Replacements in a minibinder against PilZ

The target is the type IV pilus assembly protein PilZ from Oleidesulfovibrio, possibly a single domain of it.

Target sequence: MDDRRRRLRVPARYAVHLEYGGSRNRALTLDLSLRGALCIAHPPLPVGAACRFLLTLAEGYELSVDAEVVRAESDETALRFTAMSPETYAHLRNMVELLAGDADGVEAEETVPFQ

Starting minibinder: MSEEERRKRMRSLLRYIIHQLKNEEEIYDTQGEYLRAIMEENGLEGDPELNEIIEELAQKHAEYKAFRLKVERALKKYE

Structure prediction before any mutation:
């Protein structure tokens, strides 16, 4: 994985849904980028599955992103985003930039790590 | 700043807090669902320590829900 992909991923703690085969499945994000998300999902979705990544924003607006499962090991499901509307992209970009700014503005040892 | 502007900012802040609390509610509920499913898959439904963790996750879910409802009641005063 090249360094740009690692630098674009930000820790993200969201409850989301993955829509697959007509069913909505709960998932929790571990990180988020403009190109995908790492999630915890149980049961895991199969590698290669096409799904829809759904995240509800504050004013009830739902981000809806087409995605594909590119890796599924243990309880981790890695998604690659394949399509989204320009409006969804703008919201996602704002979220990722805000989270990345917070990560860049706080040193790792000064950030209260997970507790 | 006008009273109307102050009330609008208060509504926006309270709505943001409600959204954050809903996210926390869903996280704890989902964690409980997952842990319970994994316990079943591994024959651990009777493990007292894991069941205590299940109960703690359910308690956190209920706490965030109660707090969200409190904030929603406060929001109504600014509608």
């Amino acid at each position: 994985m090249d360094d740009r992909r690692r630098r674009l991923r930000v820790p993200a703690r969201y409850a989301v849904h993955l829509e697959y085969g007509g069913s909505r499945n709960r998932a929790l994000t571990l990180d988020l980028s403009l190109r995908g998300a790492l999630c915890i999902a149980h049961p895991p979705l199969p590698v290669g599955a096409a799904c829809r990544f759904l995240l509800t924003l504050a004013e009830g607006y739902e981000l809806s992103v087409d995605a594909e499962v590119v890796r599924a090991e243990s309880d981790e499901t890695a998604l690659r985003f394949t399509a989204m509307s320009p409006e969804t992209y703008a919201h996602l970009r704002n979220m990722v930039e805000l989270l990345a700014g917070d990560a860049d503005g706080v040193e790792a040892e000064e950030t209260v790590p997970f507790q | 700043m006008s009273e109307e502007e102050r009330r609008k900012r208060m509504r926006s802040l309270l709505r943001y807090i409600i959204h954050q609390l809903k996210n926390e509610e869903e996280i704890y509920d989902t964690q409980g669902e997952y842990l319970r499913a994994i316990m079943e898959e591994n024959g651990l439904e009777g493990d007292p320590e894991l069941n205590e963790i299940i109960e703690e996750l359910a308690q956190k879910h209920a706490e965030y829900k109660a707090f969200r409802l409190k904030v929603e009641r406060a929001l109504k005063k600014y509608e």

The structures and binding effects described here were computed, and none was measured.

1. The first candidate put N23Q+E24I+Y34F into the binder, and predicted affinity stayed about level with the parent, meaning the best design so far. Q23 kept the hydrogen bond to the target's A15 backbone but lost the one to R13, and I24 gave up a salt bridge with R13. F34 could not donate tyrosine's hydrogen bonds to the target's R26 and H42 backbones, but it added packing against R26 and L28. Gains and losses may have cancelled. The starting design remained the parent.

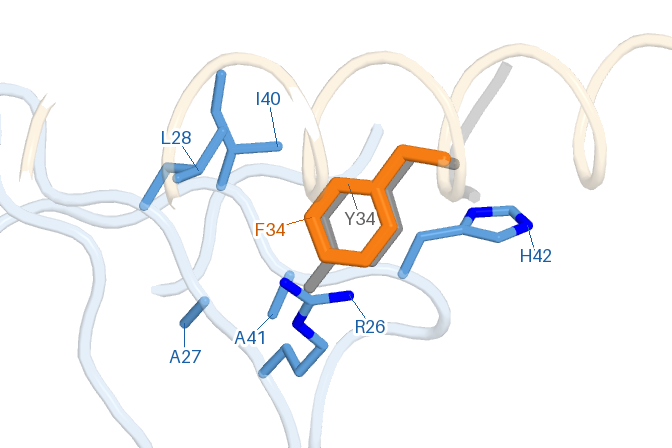
Y34F beside target R26, L28, I40 and H42, with the old side chain gray, the new one orange and target residues blue. Here and below, any dashes link polar atoms that lie close in one sampled model; a bond that most other predictions lack is treated as absent in the text.

2. With E26I+E41N, computed binding went down. In the parent, binder E26 lay against target A15 and formed a salt bridge with target R26, while binder E41 hydrogen-bonded to H42. Isoleucine has no charge to offer an arginine, and asparagine has less reach than glutamate. Either could have mattered, but the candidate had no reliable pose in which to check.

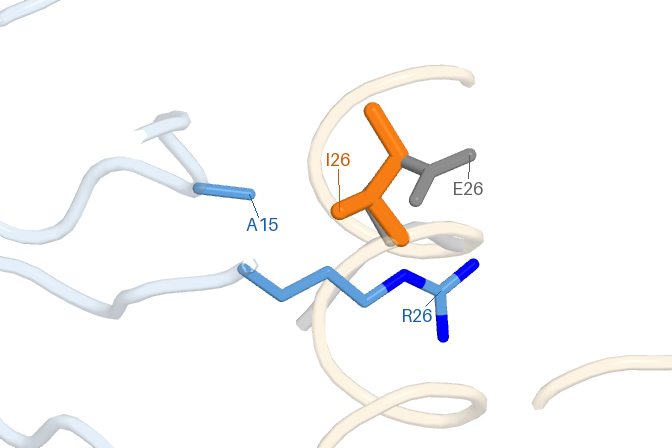
E26I near target A15 and R26, with the variant laid onto the earlier design's pose.

3. H19N+T30I left the modelled interaction essentially unchanged. N19 touched target L57 and A58, as the histidine had, and added a hydrogen bond to the A58 backbone. I30 extended threonine's packing on target R26 and L28 to A15, and binder R15 picked up a salt bridge with target E59. The extra contacts did not explain the flat result, and the parent was kept.

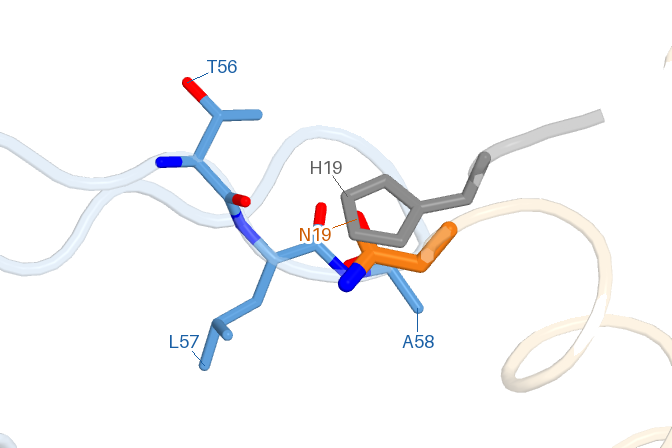
H19N next to target T56, L57 and A58.

4. N23F+T30V+A37V brought a predicted loss. The binder's N23 had hydrogen-bonded to the backbone of target R13 and A15, which a phenyl ring cannot do. V30 removed a hydroxyl beside target R26 and L28, and V37 added bulk where alanine had only grazed H42. I suspect position 23, although the placement was uncertain and the replacements were not separated.

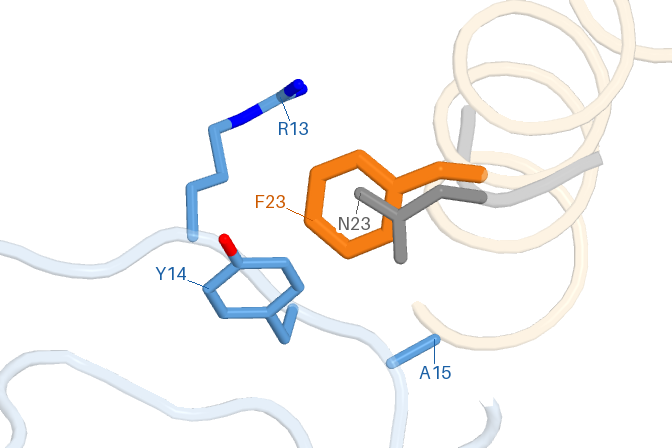
N23F by target R13, Y14 and A15, with the variant superimposed on the earlier pose.

5. Predicted affinity fell with E26D alone, and the candidate could not be placed with confidence. Aspartate keeps the charge but is one methylene shorter. That suggests the binder needed glutamate's length to lie across target A15 and still reach target R26.

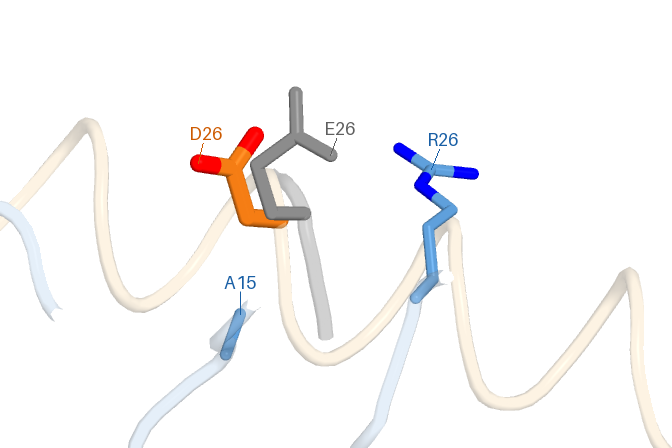
E26D with target A15 and R26.

6. The modelled interaction got weaker with I27M+E41S. Binder I27 had rested against target R13 and L28, and flexible methionine may fill that space less snugly than a branched side chain. Serine was probably too short to reproduce E41's hydrogen bond to target H42. With no dependable pose, both explanations remained guesses.

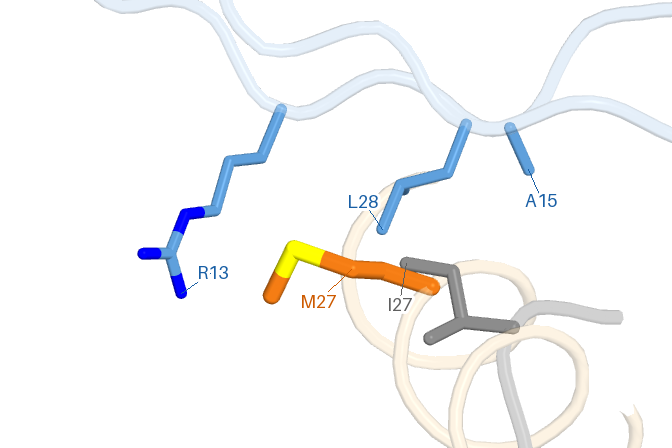
I27M among target R13, A15 and L28.

7. For H19Y+E56Q, computed binding went up. Histidine had reached only target L57 and A58. The larger tyrosine kept those contacts, also packed against Y14 and T56, and hydrogen-bonded to the T56 backbone. A ring with a polar tip suits a patch that offers both nonpolar surface and exposed backbone. Binder position 56, on the second helix, made no lasting target contact before or after. This candidate became the parent, carrying both replacements forward.

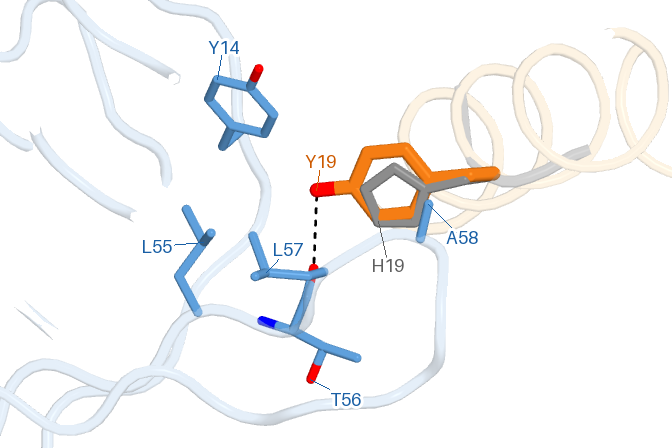
H19Y against target Y14, T56, L57 and A58, with the old binder laid onto the new pose.

8. R9N+S12D+L13V lowered predicted affinity and left the pose in doubt. Binder R9 and L13 had only brushed target F114 and P113, and S12 had no steady contact, so the interface offered little explanation. Asparagine, aspartate and valine are all relatively poor helix formers and may have unsettled the first helix.

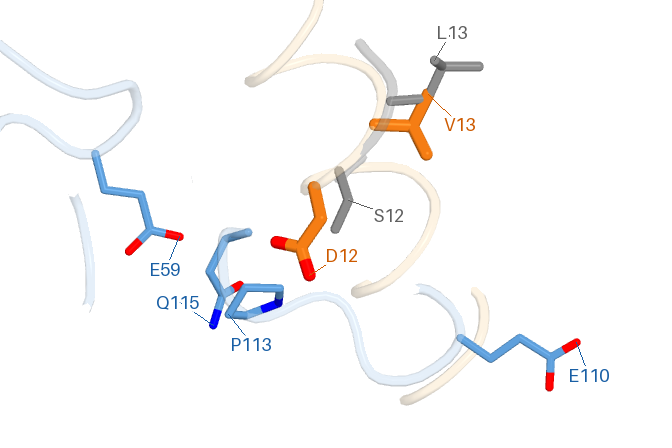
S12D and L13V near target E59, E110, P113 and Q115.

9. A large predicted loss followed Y19W+N23Q+Y34E. Tryptophan changed the ring's shape and removed the hydroxyl near target T56, while glutamine lengthened a side chain that already reached the target's R13 and A15 backbone. Glutamate put a charge where binder Y34 had covered target I40, A41 and H42. No convincing complex emerged, so the blame could not be divided.

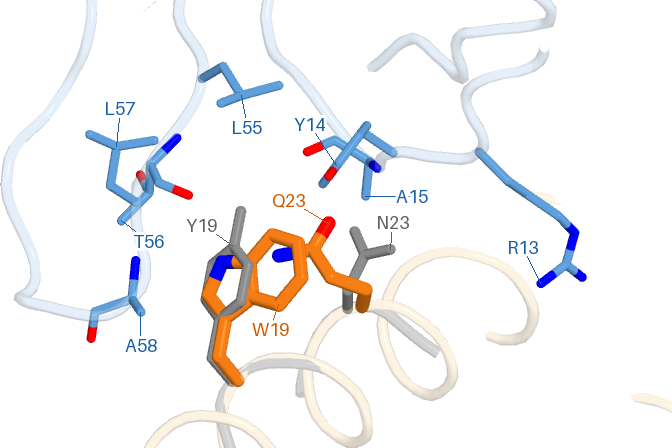
Y19W and N23Q by target R13 to A15 and L55 to A58, with the variant laid onto the earlier pose.

10. Computed binding went down sharply with Y19F+E24I, and no pose was trustworthy. Phenylalanine kept the ring but lacked the hydroxyl for bonding to the target's T56 backbone, and isoleucine could not pair with target R13. E24I had been tolerated in candidate 1, which casts some suspicion on Y19F, but the parent and accompanying replacements were different there.

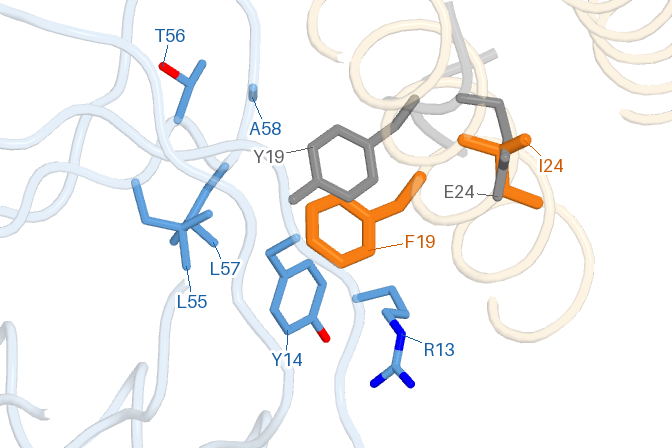
Y19F and E24I with target R13, Y14, T56, L57 and A58.

11. E24D+D29N made the modelled interaction much weaker. In the parent, binder E24 paired with target R13 and binder D29 with target R26. One replacement shortened an acid and the other neutralized one. The candidate's placement was unresolved, but these conservative-looking changes plausibly disturbed the pairing with both arginines at once.

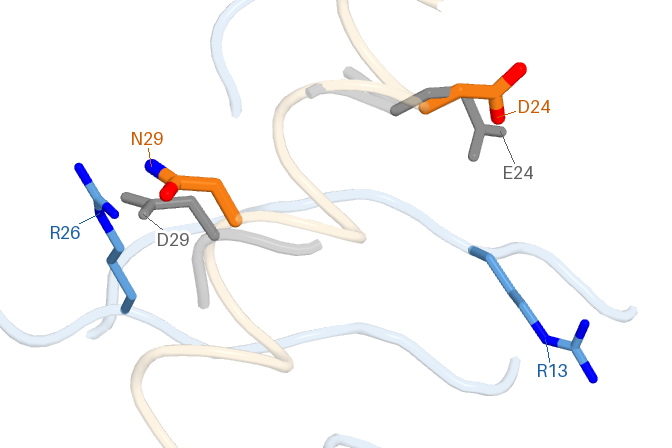
D29N and E24D alongside target R13 and R26.

12. Predicted affinity fell a long way with I27A+E33D. Alanine removed most of the side chain that had leaned on target R13 and L28, and aspartate shortened another of the binder's salt-bridge partners for target R26. Lost packing and lost reach were both reasonable causes, though there was no reliable structure to distinguish them.

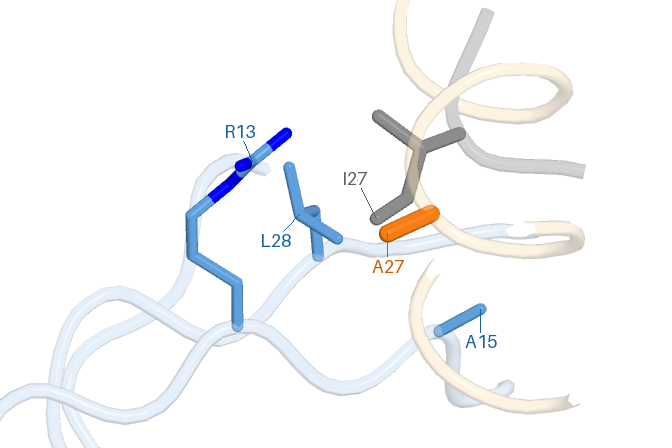
I27A facing target R13, A15 and L28.

13. The reversion Y19H gave a predicted loss. Histidine again touched only target L57 and A58, without the packing on Y14 and T56 or the backbone hydrogen bond. Because binder Q56 stayed in place, this candidate isolated position 19 and supported tyrosine as the source of the gain in candidate 7.

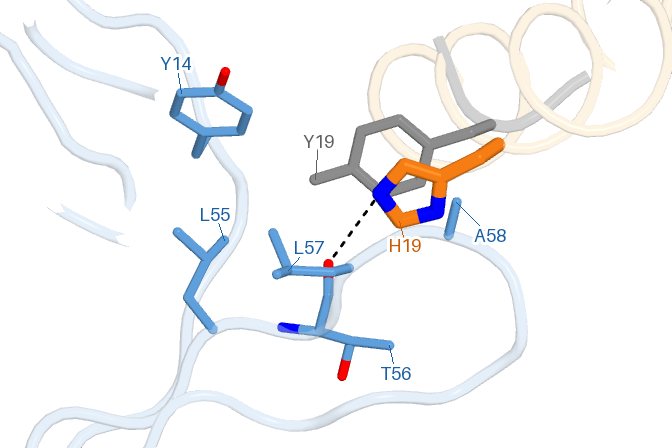
Y19H beside target Y14, T56, L57 and A58.

14. With R9W+Y28E+I38T, computed binding went down steeply and the pose became unreliable. Binder R9 and Y28 had made only glancing contact with target F114 and R13, whereas I38 had packed against H42. The smaller, more polar threonine may have weakened that packing. The other replacements also made the binder more negative and could have affected its fold.

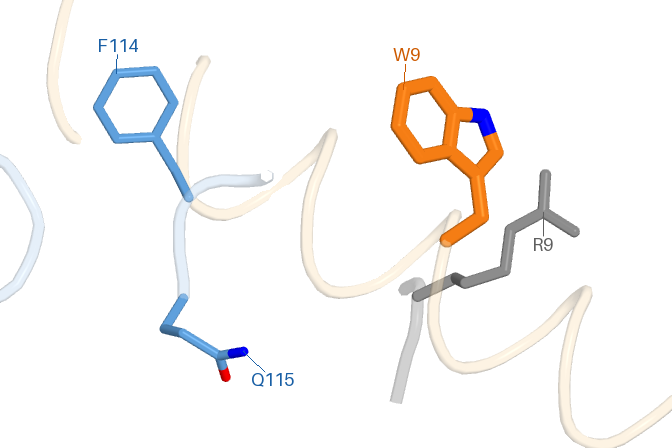
R9W near target F114 and Q115.

15. E24D+Q31H also produced a large predicted loss, without a credible pose. Histidine introduced a rigid ring where binder Q31 had just skimmed target L28. E24D had now appeared in two poor candidates, consistent with aspartate sitting badly against target R13. It was never tried alone, however, and candidate 1 had managed without that salt bridge.

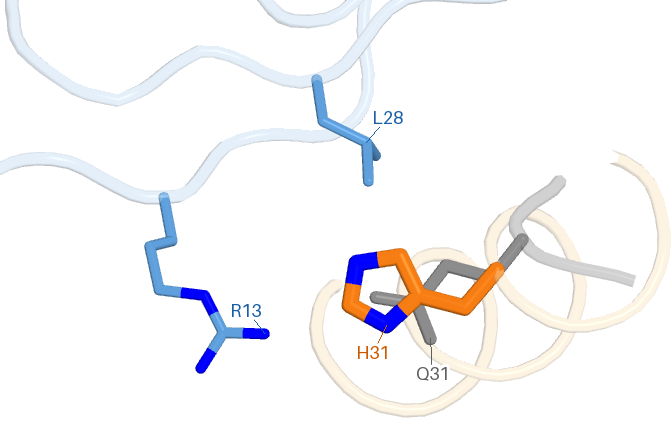
Q31H with target R13 and L28.

16. Y34F by itself raised predicted affinity substantially. The binder lost its hydrogen bond to the target's R26 backbone, but the ring stayed against I40, A41 and H42 and gained packing on R26 and L28. A hydroxyl must shed water to be buried, and this one may not have repaid the cost, or may have kept the ring from settling. In candidate 1, the accompanying replacements or the different parent may have masked the benefit. This candidate became the parent.

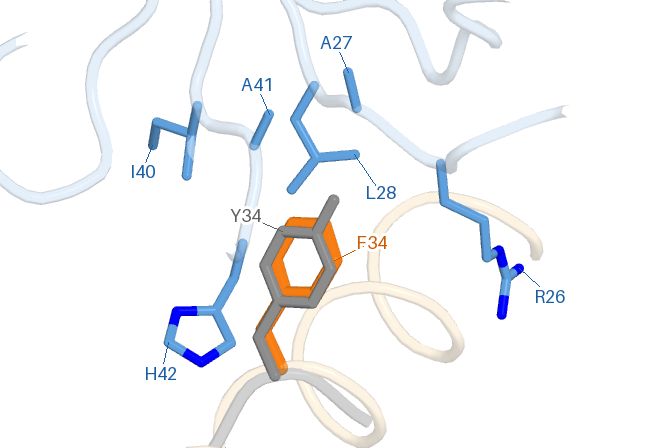
Y34F among target R26, L28, I40, A41 and H42.

17. The modelled interaction got far weaker with N23W+D29E, and the binder's position was uncertain. As in candidate 4, a bulky ring replaced the small amide that bonded to the target's R13 and A15 backbone. E29 kept its charge, but its extra length may have shifted the pairing with target R26. Crowding at position 23 seemed the likelier cause, though it was not isolated.

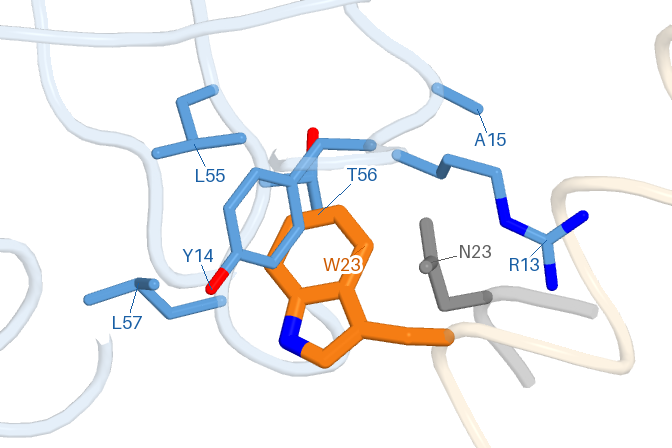
N23W near target R13, Y14, A15 and L57.

18. L13K+T30I+H61K delivered a predicted gain. Neither binder lysine contacted the target steadily, nor had the residues they replaced. I30 gave up threonine's hydrogen bond to target R26 and its contact with L28, packing instead on A15 and R26. Nearby, binder E26 gained packing on A15, I27 traded L28 for Y14, and F34 lost its contact with R26. The helix may have settled more favorably, but T30I had brought no net gain in candidate 3, and the lysines could have contributed through charge or helix stability. All three replacements went into the new parent.

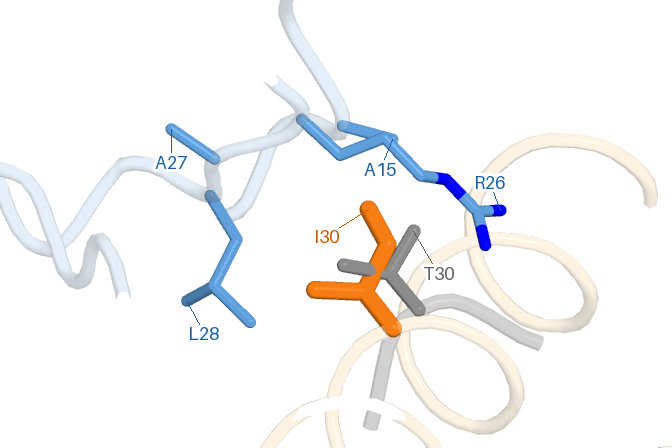
T30I against target A15, R26, A27 and L28.

19. L21A made no appreciable difference to computed binding. Neither leucine nor alanine at this binder position had a lasting contact with the target, and alanine suits a helix well, which probably explains the tolerance. The parent kept its leucine.

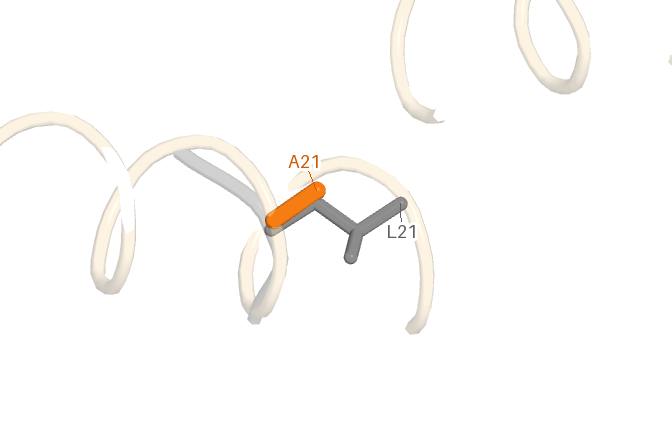
L21A, with the old binder laid onto the new pose and no target residue close enough to draw.

The best design was candidate 18, which differed from the start by L13K+H19Y+T30I+Y34F+E56Q+H61K. Its predicted affinity was far higher, and its interface was modelled with confidence.

Final minibinder: MSEEERRKRMRSKLRYIIYQLKNEEEIYDIQGEFLRAIMEENGLEGDPELNEIIEQLAQKKAEYKAFRLKVERALKKYE

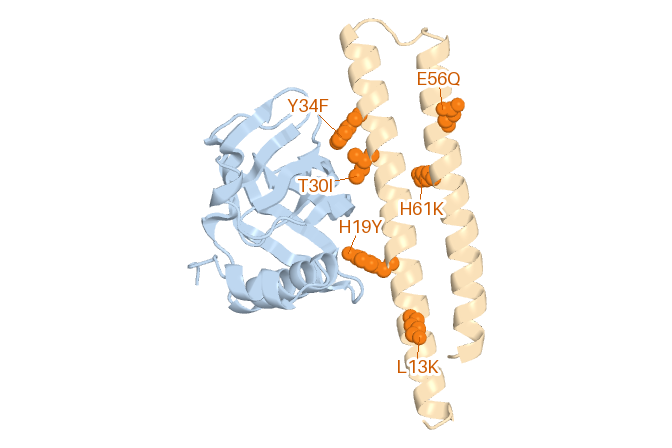
The whole final complex, with the target pale blue, the binder pale orange and side chains that differ from the start as orange spheres.

The predictions favored a binder that laid its first helix across the target's strands, anchored by two aromatic rings. Binder position 19 did best with tyrosine, covering target Y14 and T56 to A58 and bonding to the T56 backbone. Position 34 did best with phenylalanine, against target I40, A41 and H42. These preferences had the firmest support, since single replacements tested both.

Between the rings, the favored binder had a small amide, N23, for the target's R13 and A15 backbone, and branched nonpolar side chains, I27 and I30, over R13 to A15 and R26. Its acids met the target's arginines: E24 paired with R13, and E26, D29 and E33 with R26. Binder Q31 packed on target L28, while I38 and E41 held H42.

The predictions argued against shortening E26 or returning to histidine at 19. More tentatively, because these came in combinations, they disfavored shortening or neutralizing the other acids, large rings at 23, a charge at 34 and smaller side chains at 27 or 38. They did not reward every hydrogen bond: the tyrosine hydroxyl was part of the best fit at 19, but was better left off at 34.